# Changing a minibinder against a CHRD domain-containing protein

A tyrosine stands out from a helix at the edge of a site built largely of strands and loops. It belongs to our target, a CHRD domain-containing protein from Pseudomonadota, of which the sequence here may be a single domain.

Target sequence: MPPVQTLAVGSGTIDVAADGTVSGSVKTTGVDGMAAHIHHGAAGANGPVIIPLTKGDAGTWSVPAGAKLTPEQMKAYQAGELYVNVHSAANKGGEVRAQLKP

Starting minibinder, 63 residues: MRTRFFLVPNARGAEASVEIRIRLRDRGREREYRARLPLPRGFSPEQAAEILRRLYRLVYESQ

The predicted pose of the binder on its target:
Amino acid sequence: MPPVQTLAVGSGTIDVAADGTVSGSVKTTGVDGMAAHIHHGAAGANGPVIIPLTKGDAGTWSVPAGAKLTPEQMKAYQAGELYVNVHSAANKGGEVRAQLKP
Amino acid sequence: MRTRFFLVPNARGAEASVEIRIRLRDRGREREYRARLPLPRGFSPEQAAEILRRLYRLVYESQ
Repeated sequence: MPPVQTLAVGSGTIDVAADGTVSGSVKTTGVDGMAAHIHHGAAGANGPVIIPLTKGDAGTWSVPAGAKLTPEQMKAYQAGELYVNVHSAANKGGEVRAQLKP
Repeated sequence: MRTRFFLVPNARGAEASVEIRIRLRDRGREREYRARLPLPRGFSPEQAAEILRRLYRLVYESQ
């Protein structure tokens, strides 16, 4: 499979509190997202889902209430090894992505 | 700790990338959005320009 050939984009804000509580939202355009998640993975790598995001209206995704990072996941966040990913039918491994840098 | 970011097309194995930073002043405060757009083989300059245009629109519409 060649690299993803899309012009989809998005933007978002994620807040991580000192106790690991996560909040925030993501909005995309140009993609019909099936699912969105925060994953553990360094830039250029894929990794497991940590937090599934809740689908809202018109390309919007939210961190669900009560979402929290473990201490290990907090270390990954501080190292820039968490990313947000939006998956589509055409790109089940992910169409658009952002590394989270505190 | 707040992270502001752009999501951009995903590409693996690209050795080239472009870093996009858009800074805006909102209510006397500066906010910065960042993206690193991979430039895999076959990704044209026109596609990169369109991505940038779309990122700009997202920032403009979020005000």

Every structure and every verdict on binding comes from prediction, and none from measurement.

The binder's first strand forms backbone hydrogen bonds with the target's Gly10 to Val16 stretch on one side and its Arg97 on the other. Binder Thr3 hydrogen bonds to the tyrosine, Tyr77, and the binder's helix covers target Leu7 to Gly10. We compare each variant with the parent, the best design so far.

## Phe6 to Leu

Changing Phe6 to Leu in the binder's first strand is predicted to favor binding. Both side chains rest against target Ser11, so an aromatic ring seems unnecessary beside this small residue. Binder Asn10 also picks up contact with target Arg97, though the cause of the gain is unclear. Leu6 is carried forward.

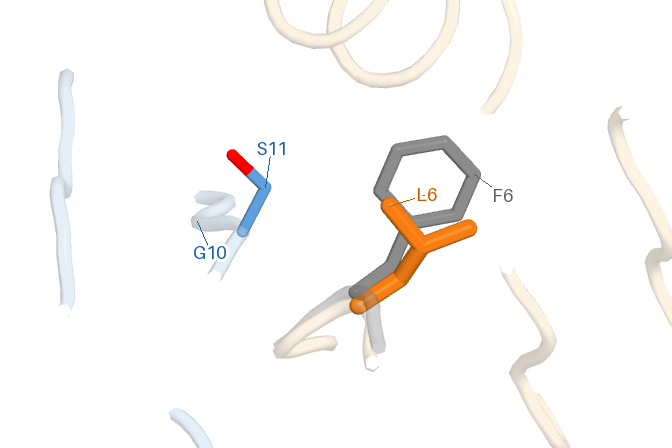
Phe6 to Leu beside target Gly10 and Ser11, with the old side chain gray, the new one orange and the target's residues blue. These views use one predicted model apiece and draw its polar contacts as dashes; the description keeps to bonds found in a majority of the models.

## Leu55 to Met

The binder bearing Leu55 to Met underperforms the parent in prediction. This helix position meets target Val9 either way, and binder Leu58 gains contact with target Ser11. No lost contact explains the decline, but branched leucine may fit against valine better than flexible methionine does. Leu55 stays.

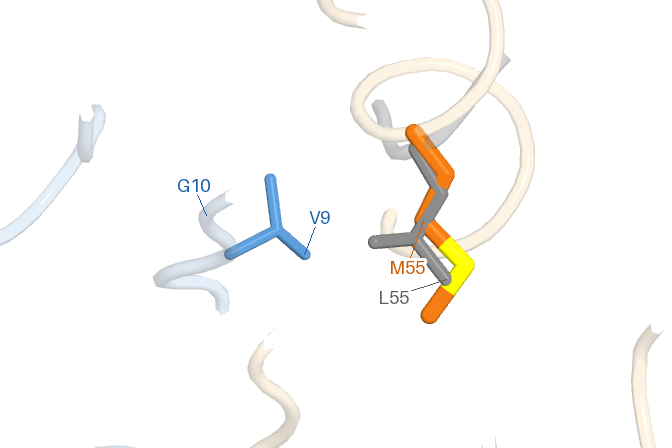
Leu55 to Met near target Val9 and Gly10.

## Val8 to Asn

Introduced into the parent, Val8 to Asn sharply loosens predicted binding. Val8, in the first strand, pairs its backbone with target Arg97; with Asn, no reliable bound arrangement emerges. Asparagine suits strands less well than valine and may unsettle that pairing. We keep Val8.

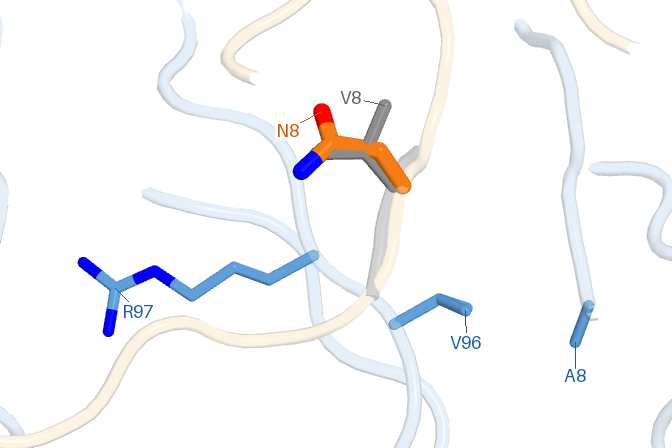
Val8 to Asn near target Ala8, Val96 and Arg97.

## Leu58 to Arg

For Leu58 to Arg, the computed verdict is an equivalent binder. Arginine keeps this helix position's contacts with target Val9, Gly10 and Lys27 and adds a hydrogen bond to target Ser11. Its long carbon stem probably substitutes for leucine, while the new bond brings no clear benefit. The parent stands.

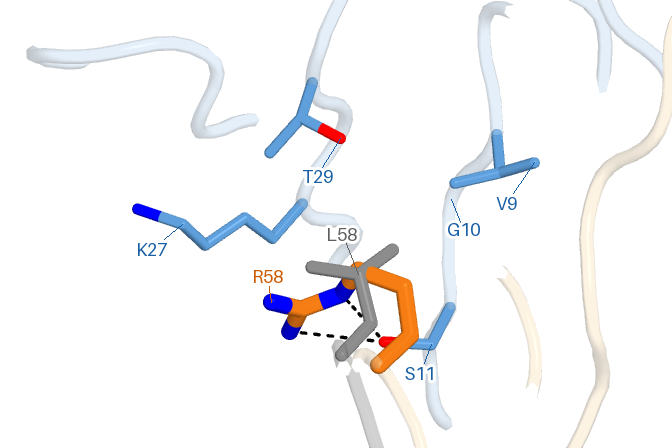
Leu58 to Arg with target Val9, Gly10, Ser11, Lys27 and Thr29.

## Ala11 to Asn

With Ala11 to Asn, predicted binding moves upward. Alanine, in the loop after the first strand, has no lasting target contact. Asparagine reaches target Pro3 and Val4 and hydrogen bonds to the latter's backbone, plausibly anchoring the loop. Neighboring binder Asn10 gains a hydrogen bond to target Asn85 and contact with target Val96. Asn11 joins the parent.

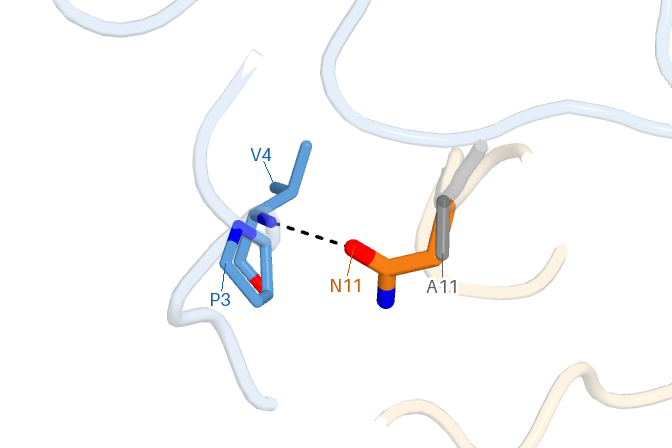
Ala11 to Asn beside target Pro3 and Val4.

## Pro9 to Lys, Arg36 to Gln, Glu50 to Leu and Leu58 to Phe

With these four changes, the binder's modelled grip is far looser than before. In the parent, Pro9 lies against target Thr6, Glu50 against target Leu7, and Leu58 against target Val9, Gly10, Lys27 and Thr29; Arg36 has no steady contact. The variant cannot be placed confidently on the target, so we cannot single out a cause. All four are dropped.

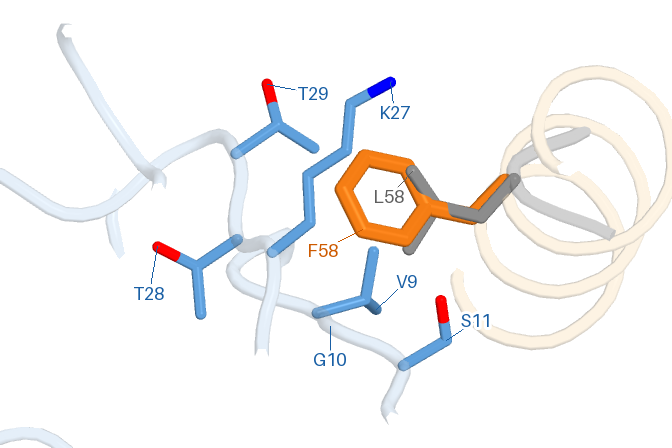
Leu58 to Phe near target Val9 to Ser11 and Lys27 to Thr29.

## Phe5 to Leu and Val8 to Ser

Together, Phe5 to Leu and Val8 to Ser in the first strand strongly disfavor predicted binding. Both positions retain their backbone bonds. Leucine still touches target Ile14, Ala98 and Leu100, but loses the ring's contacts with target Gly12, Thr13, Val26 and Val84. Binder Thr3 also loses its bonds to target Ile14 and Tyr77. An underfilled hydrophobic pocket is a plausible cause, though serine may contribute. Neither change is kept.

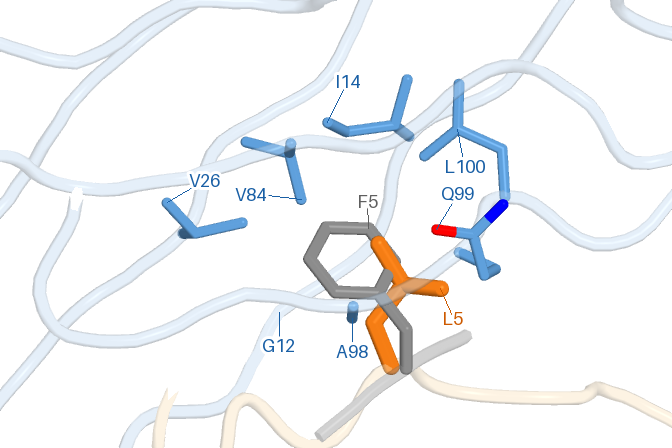
Phe5 to Leu among target residues including Ile14, Val26, Val84, Ala98 and Leu100.

## Arg12 to Thr and Tyr33 to Trp

The binder bearing Arg12 to Thr and Tyr33 to Trp is predicted to outperform the parent. In the loop, arginine's hydrogen bond to the backbone of target Gly44 gives way to threonine packing against target Gly44 and Arg97. Binder Asn10 trades its bond to target Asn85 for one to the target's Gly94 backbone, and binder Leu6 leaves target Ser11.

Removing a positive charge near target Arg97 may help. Position 33, in the third strand, has no steady contact either way, but we cannot separate the two effects. Both changes go forward.

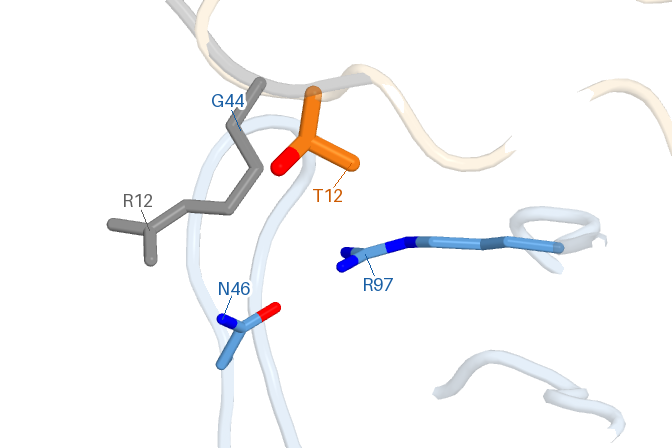
Arg12 to Thr near target Gly44, Asn46 and Arg97.

## Val18 to Leu, Glu19 to Pro, Asp26 to His and Phe43 to Met

Built into the parent, these four changes tighten predicted binding. The first three lie in the binder's second strand and have no stable target contact before or after. Loop residue Phe43 grazes target Val4, Gln5 and Thr6, whereas methionine makes no lasting contact. Binder Gln47 loses its hold on target Gln5 and Leu7, and binder Ile51 on target Val9. These contacts do not explain the gain. All four are carried forward.

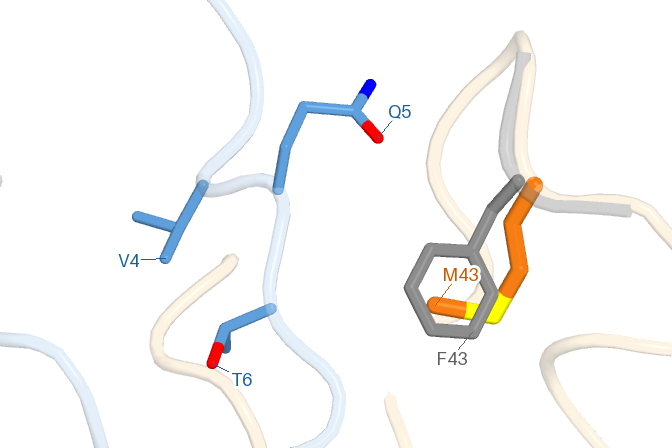
Phe43 to Met near target Val4, Gln5 and Thr6.

## Glu30 to Val and Glu46 to Ala

For Glu30 to Val with Glu46 to Ala, the predicted verdict is a comparable binder. Neither the third-strand position nor the helix position engages the target steadily, before or after, which may be why removing both charges matters little. The parent is unchanged.

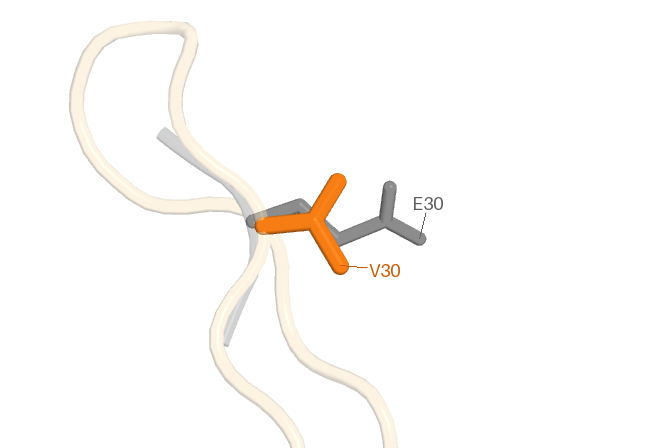
Glu30 to Val, with no target residue close enough to be drawn.

## Pro40 to Ala

With Pro40 to Ala, computed binding stays about level. Either residue in this binder loop touches target Pro3, suggesting that a small nonpolar side chain suffices. Pro40 remains.

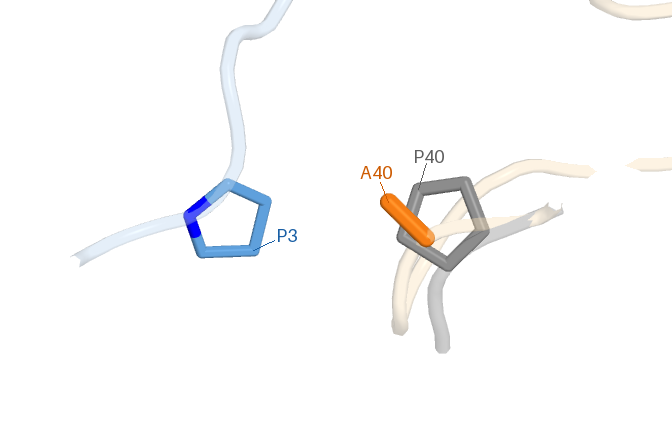
Pro40 to Ala beside target Pro3.

## Phe5 to Leu, Pro9 to Thr, Pro40 to Ile and Val59 to Ile

This variant's predicted grip is much looser than the parent's. Thr9 retains contact with target Thr6, Ile40 adds target Gln5 to Pro3, and Ile59 loses valine's slight touch on target Ser11. Leu5 again falls short of target Val26 and Val84. Binder Arg2 loses its salt bridge to target Asp15, and binder Thr3 its bond to target Tyr77.

Both variants containing Leu5 fare much worse, which casts suspicion on the smaller side chain without isolating it. We retain the parent.

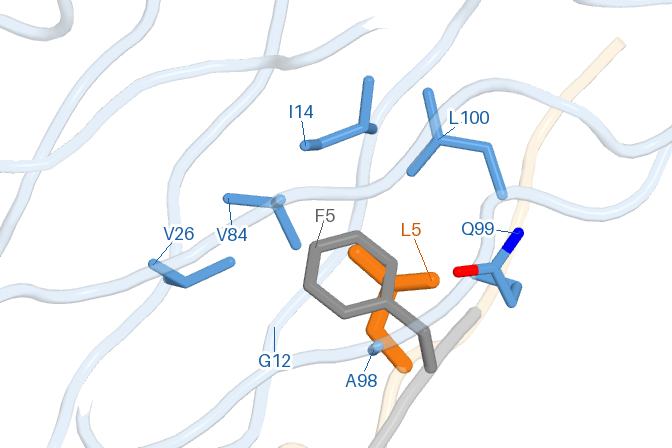
Phe5 to Leu with target Gly12, Ile14, Val26, Val84 and Ala98 to Leu100.

## Met1 to Phe, Arg2 to Ala, Val8 to Ile and Leu58 to Ser

Taken together, these changes disfavor binding in the model. At the strand's tip, Phe1 loses methionine's backbone pairing with target Val16 and its contact with target Tyr77, while Ala2 cannot form the salt bridge to target Asp15. Both make backbone bonds to Asp15 instead. Ile8 keeps the bond to target Arg97. Ser58 hydrogen bonds to target Ser11 but gives up leucine's packing. Any of these losses could matter, and no change is kept.

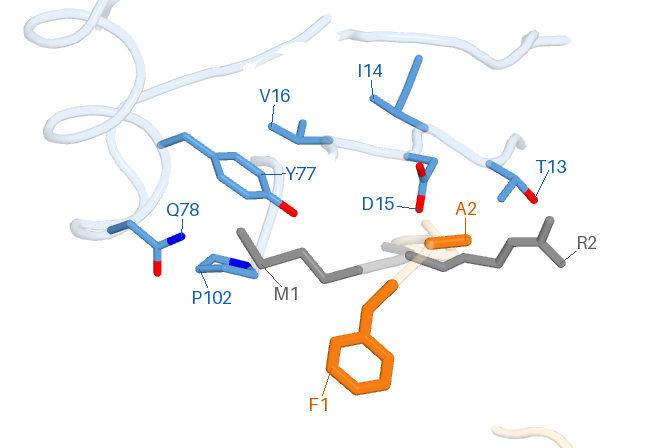
Met1 to Phe and Arg2 to Ala near target Thr13 to Val16, Tyr77, Gln78 and Pro102.

## Met1 to Ala, Thr3 to Glu, Asn11 to Val and Leu58 to Ile

The binder bearing these four changes falls far below the parent in prediction. Ala1 and Glu3 only skim the target, losing the backbone bonds to its Val16 and Ile14 and their contacts with its Tyr77. Val11 lacks the amide that bonds to target Val4. Ile58 keeps target Val9 and Gly10 but exchanges Ser11 and Lys27 for Thr28. The strand's tip and the following loop both appear weakened, though their shares are unknown. The parent stands.

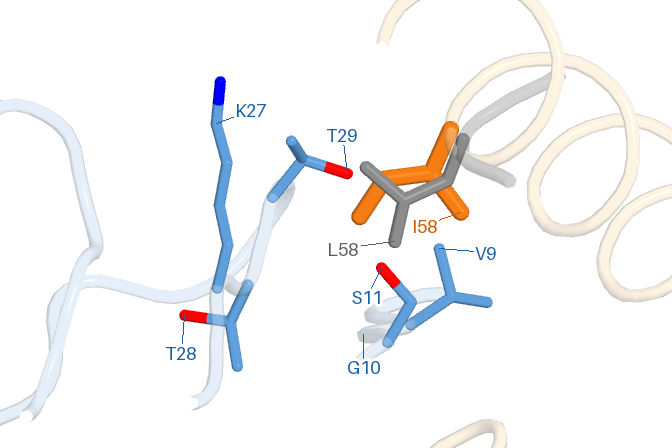
Leu58 to Ile near target Val9, Gly10, Ser11, Lys27, Thr28 and Thr29.

## Thr12 to Pro and Gln47 to Phe

Introduced together, Thr12 to Pro and Gln47 to Phe roughly preserve predicted binding. Proline keeps the loop's contact with target Gly44 but loses target Arg97. On the helix, phenylalanine settles against target Leu7, which glutamine only brushes. Binder Met43 and Ile51 gain contacts with target Gln5 and Val9, respectively. Gains and losses may cancel, and neither change is adopted.

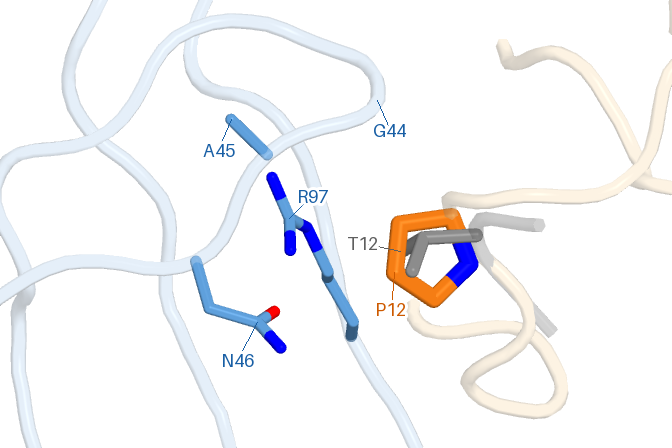
Thr12 to Pro near target Gly44, Ala45, Asn46 and Arg97.

## Ala35 to Gly and Gln47 to Met

For Ala35 to Gly with Gln47 to Met, the computed verdict is little difference. Position 35, in the third strand, has no steady target contact either way. Methionine extends the helix's contact across target Gln5, Thr6 and Leu7, while binder Thr3 loses its packing on target Leu100 and Lys101. More contact in one place need not improve the whole, and the parent stays.

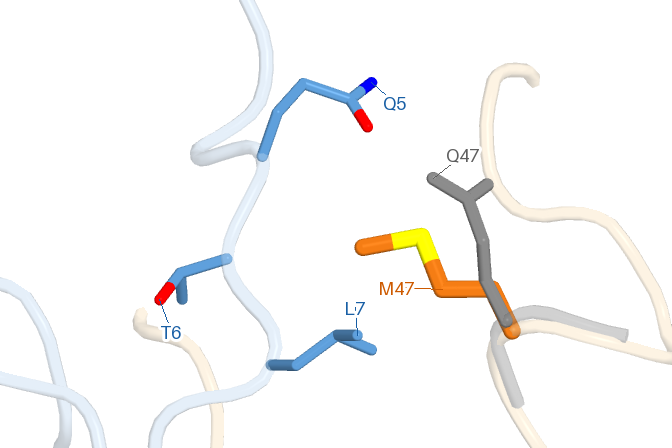
Gln47 to Met beside target Gln5, Thr6 and Leu7.

## The resulting design and what the target wants

The best design carries Leu6, Asn11, Thr12, Leu18, Pro19, His26, Trp33 and Met43. It is predicted to bind far better than the starting design, with a confidently modelled interface.

Final sequence: MRTRFLLVPNNTGAEASLPIRIRLRHRGREREWRARLPLPRGMSPEQAAEILRRLYRLVYESQ

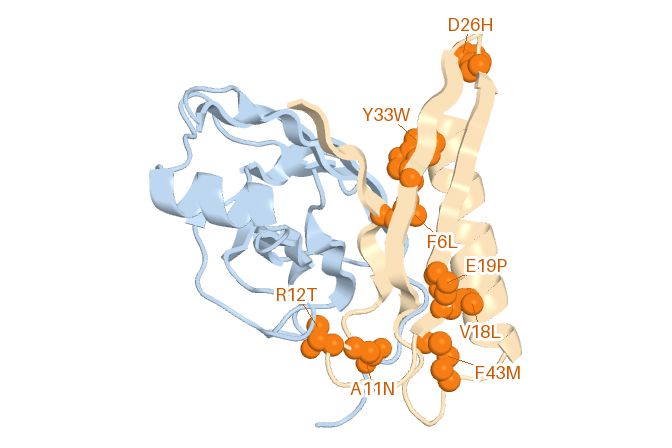
The final complex, with the target pale blue, the binder pale orange and side chains that differ from the start as orange spheres.

The predictions favor a binder strand paired with the target's backbone on both sides. Binder Phe5 supplies a large ring among target Ile14, Val26, Val84, Ala98 and Leu100, and binder Leu7 covers target Val26 and Val96. At the tip, the favored designs keep Met1 and the small hydroxyl side chain of Thr3 against target Tyr77, with positively charged Arg2 facing target Asp15. The evidence for the tip and the ring comes from combined changes.

Elsewhere on the binder, the predictions favor Leu at 6, strand-friendly Val at 8, and an amide at 11 that reaches the backbone of target Val4. On the helix, Leu55 suits target Val9, while position 58 accepts the long carbon stretch of Leu or Arg. Positions 12, 40 and 47 appear to allow some variety.

They argue against Asn at 8 and Met at 55 and, less directly, against shrinking Phe5 or stripping the strand's tip of its hydrogen bonds and salt bridge.